# Designing a minibinder against a PaaI family thioesterase

The target was a PaaI family thioesterase from Cryomorphaceae, or possibly one domain of it. The binding site lay mainly across its β-strands, with neighbouring loops at the edges.

Target sequence: MNEILKKYDKVNAFGALLGLELNVIEPGKVVYRMEITEKHLSNPAAAHGGAIASMMDGILGVSALSLATEKHRLVSTVEFKINYFAPIKLGDKLVGVGQVVFEGNRLISSEGTIYCENENMNVVCKGLGTFNSYPVEKNMMLGGEGDGD

Starting binder, 93 residues: QKSESKKIKDIEIFMLYEFFEARDELRRKAKKKGGGFSPEDEFTLTPEFSKLFFEKHKEELKELLERNGLDPNDPELLRSILNAAWKQLEKQQ

Co-folded model of the target and the binder:
Amino acid sequence: MNEILKKYDKVNAFGALLGLELNVIEPGKVVYRMEITEKHLSNPAAAHGGAIASMMDGILGVSALSLATEKHRLVSTVEFKINYFAPIKLGDKLVGVGQVVFEGNRLISSEGTIYCENENMNVVCKGLGTFNSYPVEKNMMLGGEGDGD
Amino acid sequence: QKSESKKIKDIEIFMLYEFFEARDELRRKAKKKGGGFSPEDEFTLTPEFSKLFFEKHKEELKELLERNGLDPNDPELLRSILNAAWKQLEKQQ
Repeated sequence: MNEILKKYDKVNAFGALLGLELNVIEPGKVVYRMEITEKHLSNPAAAHGGAIASMMDGILGVSALSLATEKHRLVSTVEFKINYFAPIKLGDKLVGVGQVVFEGNRLISSEGTIYCENENMNVVCKGLGTFNSYPVEKNMMLGGEGDGD
Repeated sequence: QKSESKKIKDIEIFMLYEFFEARDELRRKAKKKGGGFSPEDEFTLTPEFSKLFFEKHKEELKELLERNGLDPNDPELLRSILNAAWKQLEKQQ
């Protein structure tokens, strides 16, 4: 994992809050994990759709980011879509897979699938996202080449 | 280190994803041609399918292993990853 991705992972306070565990297995290919705990619930019976969408945003976005950072570029979300197929409950162990499916000059598209590992890898969500890439020099948070260590 | 077995597991998950996508594509093609439709009729989980899938994805798997600091030419590791993914696919109906 390159230095920009390592910095992203270290400073991602929202990902830490959700308990997201990222692995970039190759630029443009990611595996994410998140266990559903009480903080993820919208009610005692179900996880909040927003928590799941946040996981999908990470899956789709870091797939794109991991590819873009190989060229010293960052990404910002243009849009993504998520489809929820199955209920998600307390104690569920989610594993998500993300992959870039299109890389243009500025736009990168990625797809994502979330499985419930404790439910025999049942598909619980699928998503597709589009991201705009831009030179790392224009982002103050992650563009920290010579950032004053 | 602590992450070697986790890296292997994550690569297994990615290969499983590839299996699921291949299965779903076969199901769509069978449905589109108007044949009778069931998992057994359209998609047969056999050792032969596992071998064909392995040969199709072997270079991708080796690249994933290498990028994660694992031996891309260890035949037992290659077989173990694909077998674990295939066993998980079998558990689905």

Binder helix 1 lay over target I25, V31, V95 and V97 and reached the polar and charged residues around them. Helix 2 sat beside target I25 and E26, and helix 3 met the loop carrying target N120.

All structures and binding changes here were computed by a predictive model rather than measured. Each design was built on the best one so far, the current lead, and compared with it. Mutations and residues belong to the binder unless marked as the target's.

## 1. K9F/Y17A/F20W

With K9F/Y17A/F20W, the binder's predicted hold on the target became far looser. The model could not place the variant reliably, so only the old contacts offered clues. K9 had formed a salt bridge with target E117, while Y17 had rested on target V97 and hydrogen-bonded to target Q99 and E111. Neither replacement could supply those polar interactions. Tryptophan also added bulk where F20 met target Y115 and M121.

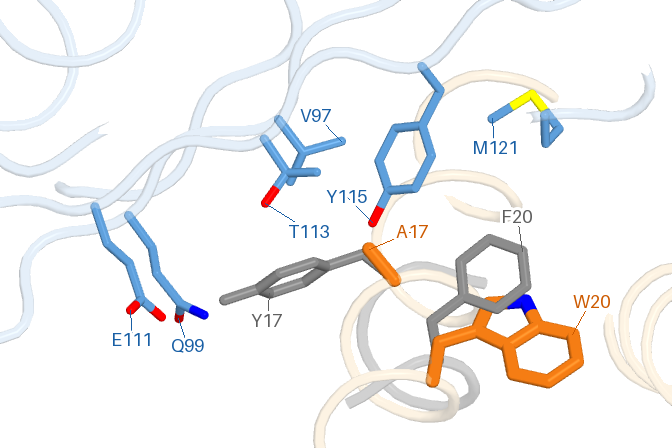
Y17A and F20W near target V97, Q99, E111, Y115 and M121, with old side chains gray, new ones orange and target residues blue. These views use one predicted model apiece and draw its polar contacts as dashes; some don't hold up in repeat predictions, and the text doesn't count them.

## 2. D10L/E21I/Q92N

For D10L/E21I/Q92N, the predicted change in binding was a large decrease. No dependable pose emerged. D10 had hydrogen-bonded to target N23 and paired with target R33, and binder E21 had paired with target K126. Hydrophobic replacements could form neither salt bridge, a plausible cost. Q92N also shortened the amide that had reached the backbone of target N120 and M121.

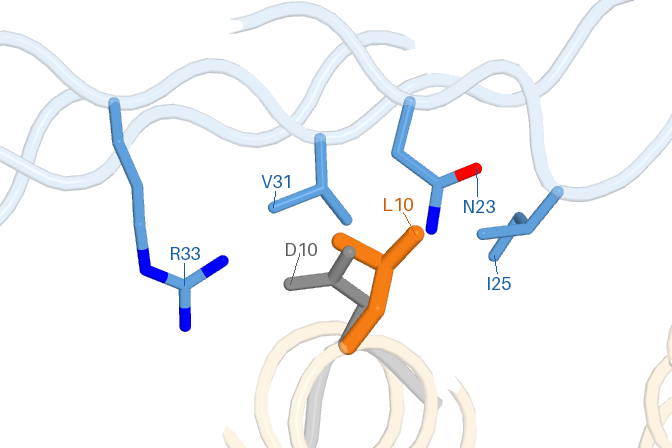
D10L, overlaid on the earlier pose, near target N23, I25, V31 and R33.

## 3. L16M/Y17A/N68E

The L16M/Y17A/N68E variant was predicted to bind far more weakly than the current lead. Its position on the target was uncertain. L16M was a conservative exchange beside target M121, but Y17A again removed both ring and hydroxyl. N68 had hydrogen-bonded to the backbone of target I25, and glutamate, unlike asparagine, has no side-chain donor to offer.

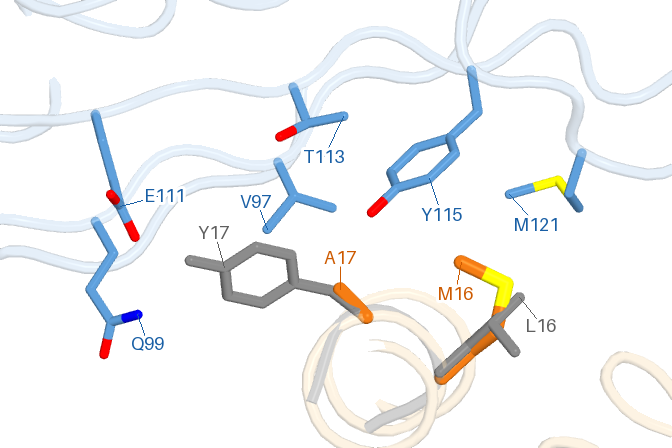
Y17A and L16M near target V97, Q99, E111, Y115 and M121.

## 4. Y17R/L64G/R67H

Given Y17R/L64G/R67H, the binder was expected to be a looser partner. R17 preserved the contact with target V97 and the hydrogen bond to target Q99, and made a salt bridge with target E111. H67 touched target I25 as well as E26. However, glycine gave up nearly all of L64's packing on those residues, and binder E21 lost target K126. These losses may have outweighed the gains, and glycine also tends to destabilize helices.

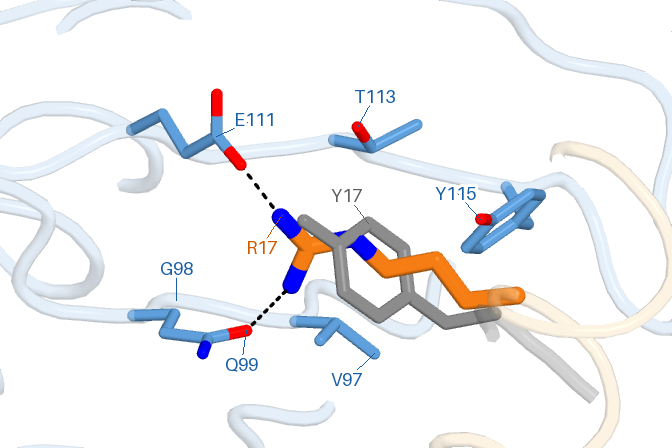
Y17R near target V97, Q99, E111 and Y115.

## 5. D10V/Q92L

Bearing D10V/Q92L, the binder was predicted to bind much less strongly. The model found no convincing arrangement. Valine could not replace D10's polar bonds to target N23 and R33, nor could leucine replace Q92's hydrogen bonds to the target backbone. Either loss might have been responsible.

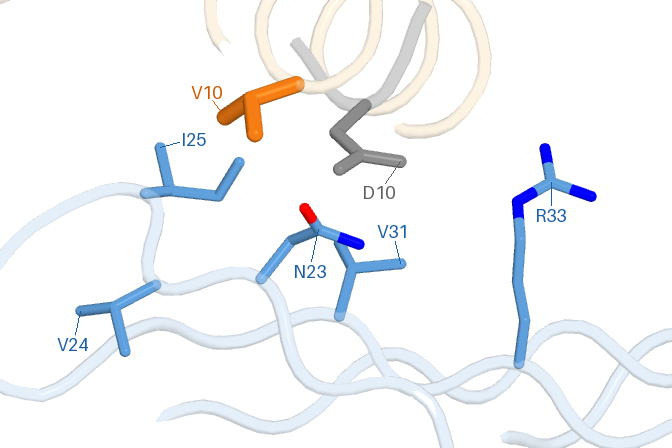
D10V near target N23, I25, V31 and R33.

## 6. I13V/F20W

With I13V/F20W, the modelled interaction suffered. V13 still lay against target V95 and M121, and W20 against target Y115 and M121. Binder E21 now sat close to target E111, a possible source of repulsion, but the contacts otherwise did little to explain the decline.

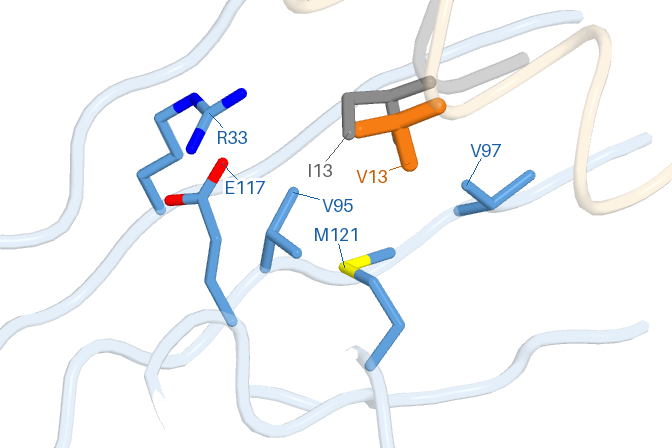
I13V near target R33, V95, V97 and M121.

## 7. I13A/E60K

The effect of I13A/E60K was a looser predicted hold. Alanine gave up I13's packing on target V95 and M121 and only grazed the surface. E60K turned a salt bridge with target K29 into a meeting of positive charges, and K9 now lay near target R33, also positive. Lost packing and repulsion were both possible causes.

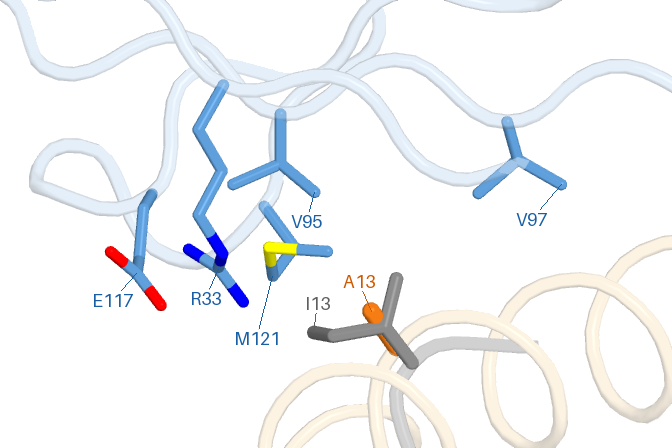
I13A near target R33, V95, V97 and M121.

## 8. F14W/Q88M/K91H

For F14W/Q88M/K91H, computed binding decreased. W14 covered the same patch as phenylalanine: target I25, K29, V97 and Q99. H91 gained a backbone hydrogen bond to target N120, but M88 lost glutamine's hydrogen bond to that residue and its contact with target M121. Binder E21 also parted from target K126. The exchange apparently cost more than it returned.

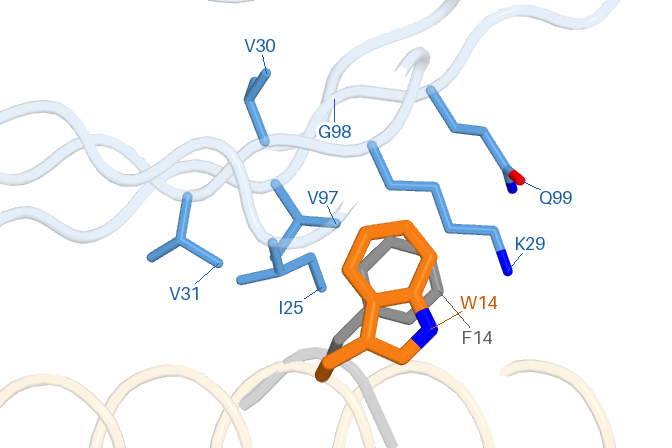
F14W near target I25, K29, V31, V97 and Q99.

## 9. D10T/F14I/L64W

Against the current lead, D10T/F14I/L64W was predicted to bind far more weakly. No trustworthy complex was obtained. Threonine was polar but lacked the charge to pair with target R33. F14I removed a broad ring from the strand surface, and L64W put a much larger side chain beside target I25 and E26. Their effects could not be separated.

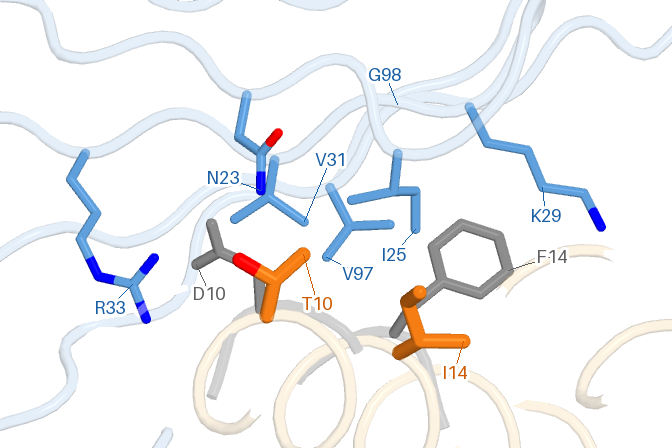
D10T and F14I, overlaid on the earlier pose, near target N23, I25, K29, V31, R33 and V97.

## 10. D10R/Y17F

D10R/Y17F was expected to make the binder a much looser partner. The pose was unresolved. Arginine would put a positive charge where D10 had paired with target R33. Phenylalanine kept the ring of Y17 but lacked the hydroxyl for hydrogen bonding to target Q99 and E111.

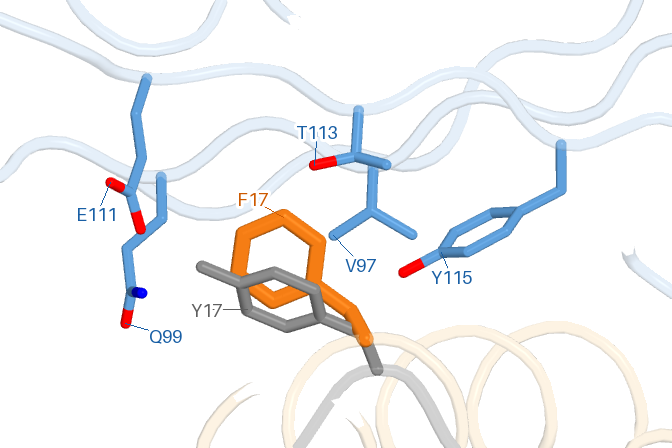
Y17F, overlaid on the earlier pose, near target V97, Q99, E111 and Y115.

## 11. I13A/R67Y

Carrying I13A/R67Y, the binder was predicted to bind more strongly. R67 had leaned on target E26 alone, whereas the tyrosine spread across target I25, E26 and P27. A13 again made only glancing contact. The broad ring seemed the likelier source of the gain, although neither mutation was tested alone. Both were carried forward in the new lead.

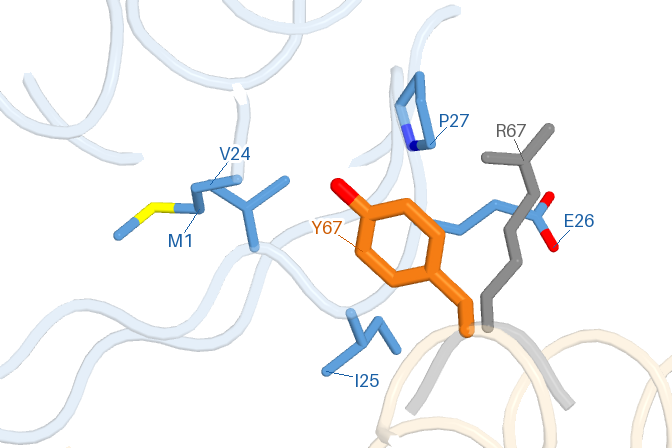
R67Y near target M1, V24, I25, E26 and P27.

## 12. D10M/Y17L

With D10M/Y17L, the modelled interaction suffered badly. The variant could not be positioned with any certainty. Both replacements offered hydrophobic bulk, but neither could reproduce the polar bonds from D10 to target N23 and R33 or from Y17 to target Q99 and E111.

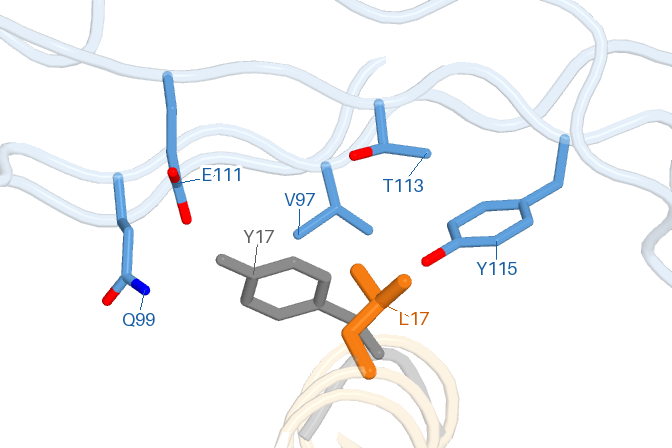
Y17L, overlaid on the earlier pose, near target V97, Q99, E111 and Y115.

## 13. K9R/L64N/Q92N

K9R/L64N/Q92N tightened the predicted hold. R9 formed a salt bridge with target E21 in place of lysine's with target E117, and lay against target R33 despite their like charges. N64 kept contact with target I25 but not E26, and N92 kept the hydrogen bond to the backbone of target N120 but not M121.

Elsewhere, F14 traded target Q99 for V31, Y67 gained target V24, and D10 lost its hydrogen bond to target N23. The benefit may have come from this resettling, and no single mutation could be credited. All three joined the current lead.

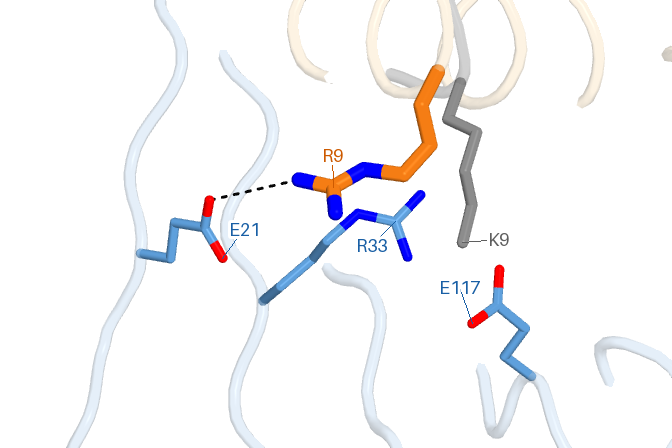
K9R near target E21, R33 and E117.

## 14. L16W/Y67F

The predicted change for L16W/Y67F was a decrease in binding. F67 retained tyrosine's contacts with target M1 and V24 through P27. W16 reached target Y115 as well as M121, but F20 lost both, and Q88 lost its hydrogen bond to target N120. Tryptophan may have crowded out its neighbours, though a role for the missing hydroxyl could not be excluded.

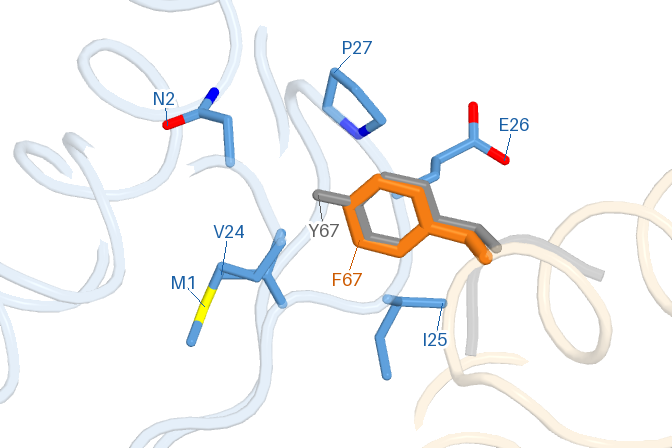
Y67F near target M1, V24, I25, E26 and P27.

## 15. S3T/D10K/F20L

The S3T/D10K/F20L variant was computed to bind far more weakly than the current lead. It had no reliable pose. S3 had made no lasting contact, and F20L shrank the side chain facing target Y115 and M121. D10K reversed the charge opposite target R33, making it the main suspect.

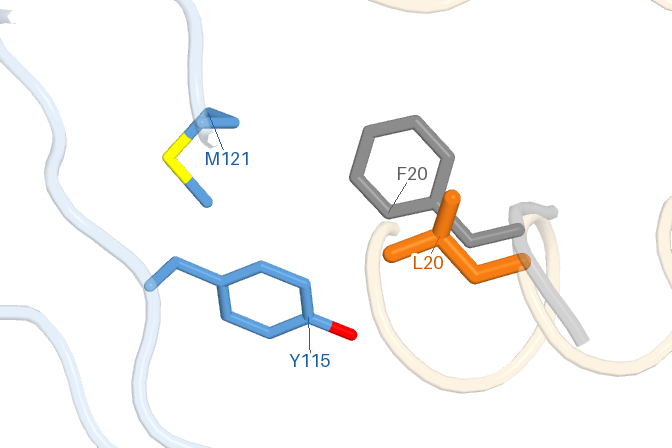
F20L, overlaid on the earlier pose, near target Y115 and M121.

## 16. F20L/K87E

With F20L/K87E, the binder was expected to be an essentially unchanged partner. L20 kept target Y115 but lost M121, and position 87 stayed clear of the target. Q88 also lost its contacts with target N120 and M121, suggesting that this edge had some slack. The tolerance of leucine here strengthened the suspicion of D10K in the previous design. The current lead stayed.

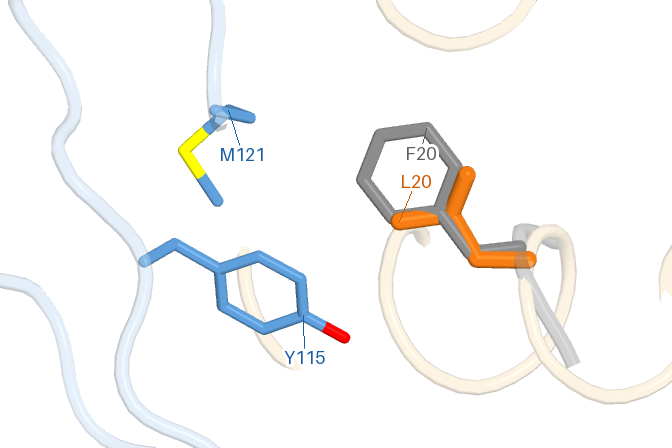
F20L near target Y115 and M121.

## 17. I11M/N68I/N92Y

Bearing I11M/N68I/N92Y, the binder was predicted to bind much less strongly. M11 still touched target I25, while I68 replaced a hydrogen bond to that residue's backbone with simple packing. Y92 hydrogen-bonded to the backbone of target N120 and M121.

Along helix 1, R9 switched from target E21 to E117, D10 regained its hydrogen bond to target N23, Y17 lost its bond to target Q99, and F20 lost target M121. The missing bonds from positions 68 and 17 may have mattered, but this mixed picture did not explain so large a drop.

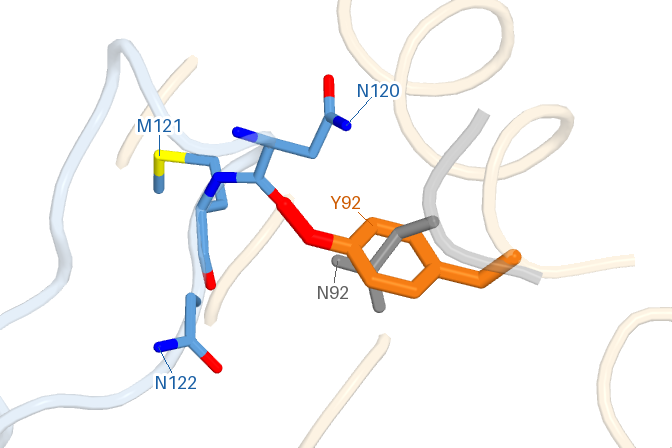
N92Y near target N120, M121 and N122.

## 18. F20L/E63R

Under F20L/E63R, the modelled interaction was about unaffected. L20 again kept only target Y115, and Q88 again lost its contacts. R63 replaced a like-charge approach to target E26 with a salt bridge, but came near positive target K29, which also gained a salt bridge from E18. Gains and losses may have cancelled, and neither mutation was kept.

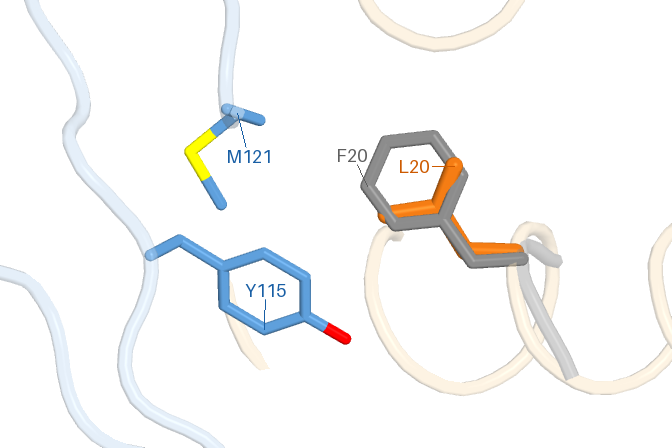
F20L near target Y115 and M121.

## What the target wanted from a binder

The best design was design 13, which carried K9R/I13A/L64N/R67Y/Q92N and was predicted to bind far better than the starting binder.

Final sequence: QKSESKKIRDIEAFMLYEFFEARDELRRKAKKKGGGFSPEDEFTLTPEFSKLFFEKHKEELKENLEYNGLDPNDPELLRSILNAAWKQLEKNQ

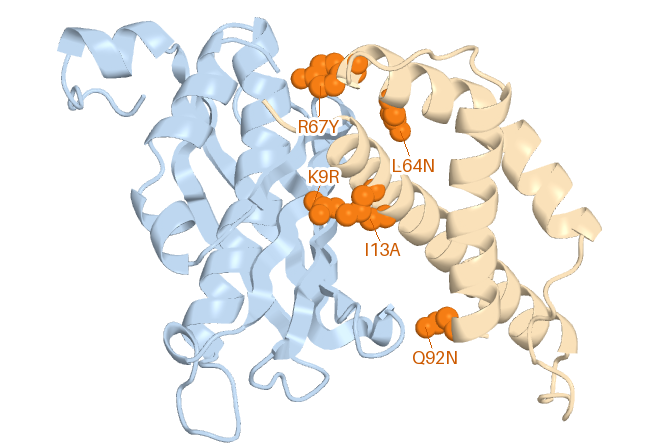
The final complex, with the target pale blue, the binder pale orange and the side chains changed from the start as orange spheres.

Because mutations always came in groups, these preferences were inferences. On helix 1, the predictions favored aspartate at position 10, opposite target R33. Every design replacing it, whether with a hydrophobic, polar or positive residue, lost its reliable pose. They also favored tyrosine at 17, with its ring on target V97 and hydrogen bonds to target Q99 and E111, and phenylalanine at 14, over target I25 and V31. Arginine at 9 and glutamate at 21 supplied salt bridges to target E21 and K126.

On helix 2, the predictions favored a broad tyrosine ring at 67, over target V24 through P27, asparagine at 68 for the backbone of target I25, and glutamate at 60 for target K29. On helix 3, an amide at 92 suited the backbone of target N120. Smaller side chains were tolerated at 13 (alanine), 20 (leucine) and 64 (asparagine).

The predictions argued against positive charge at 10 or 60, against trading polar bonds for hydrophobic bulk, and against tryptophan at 14, 16, 20 or 64, which appeared only in designs computed to bind more weakly.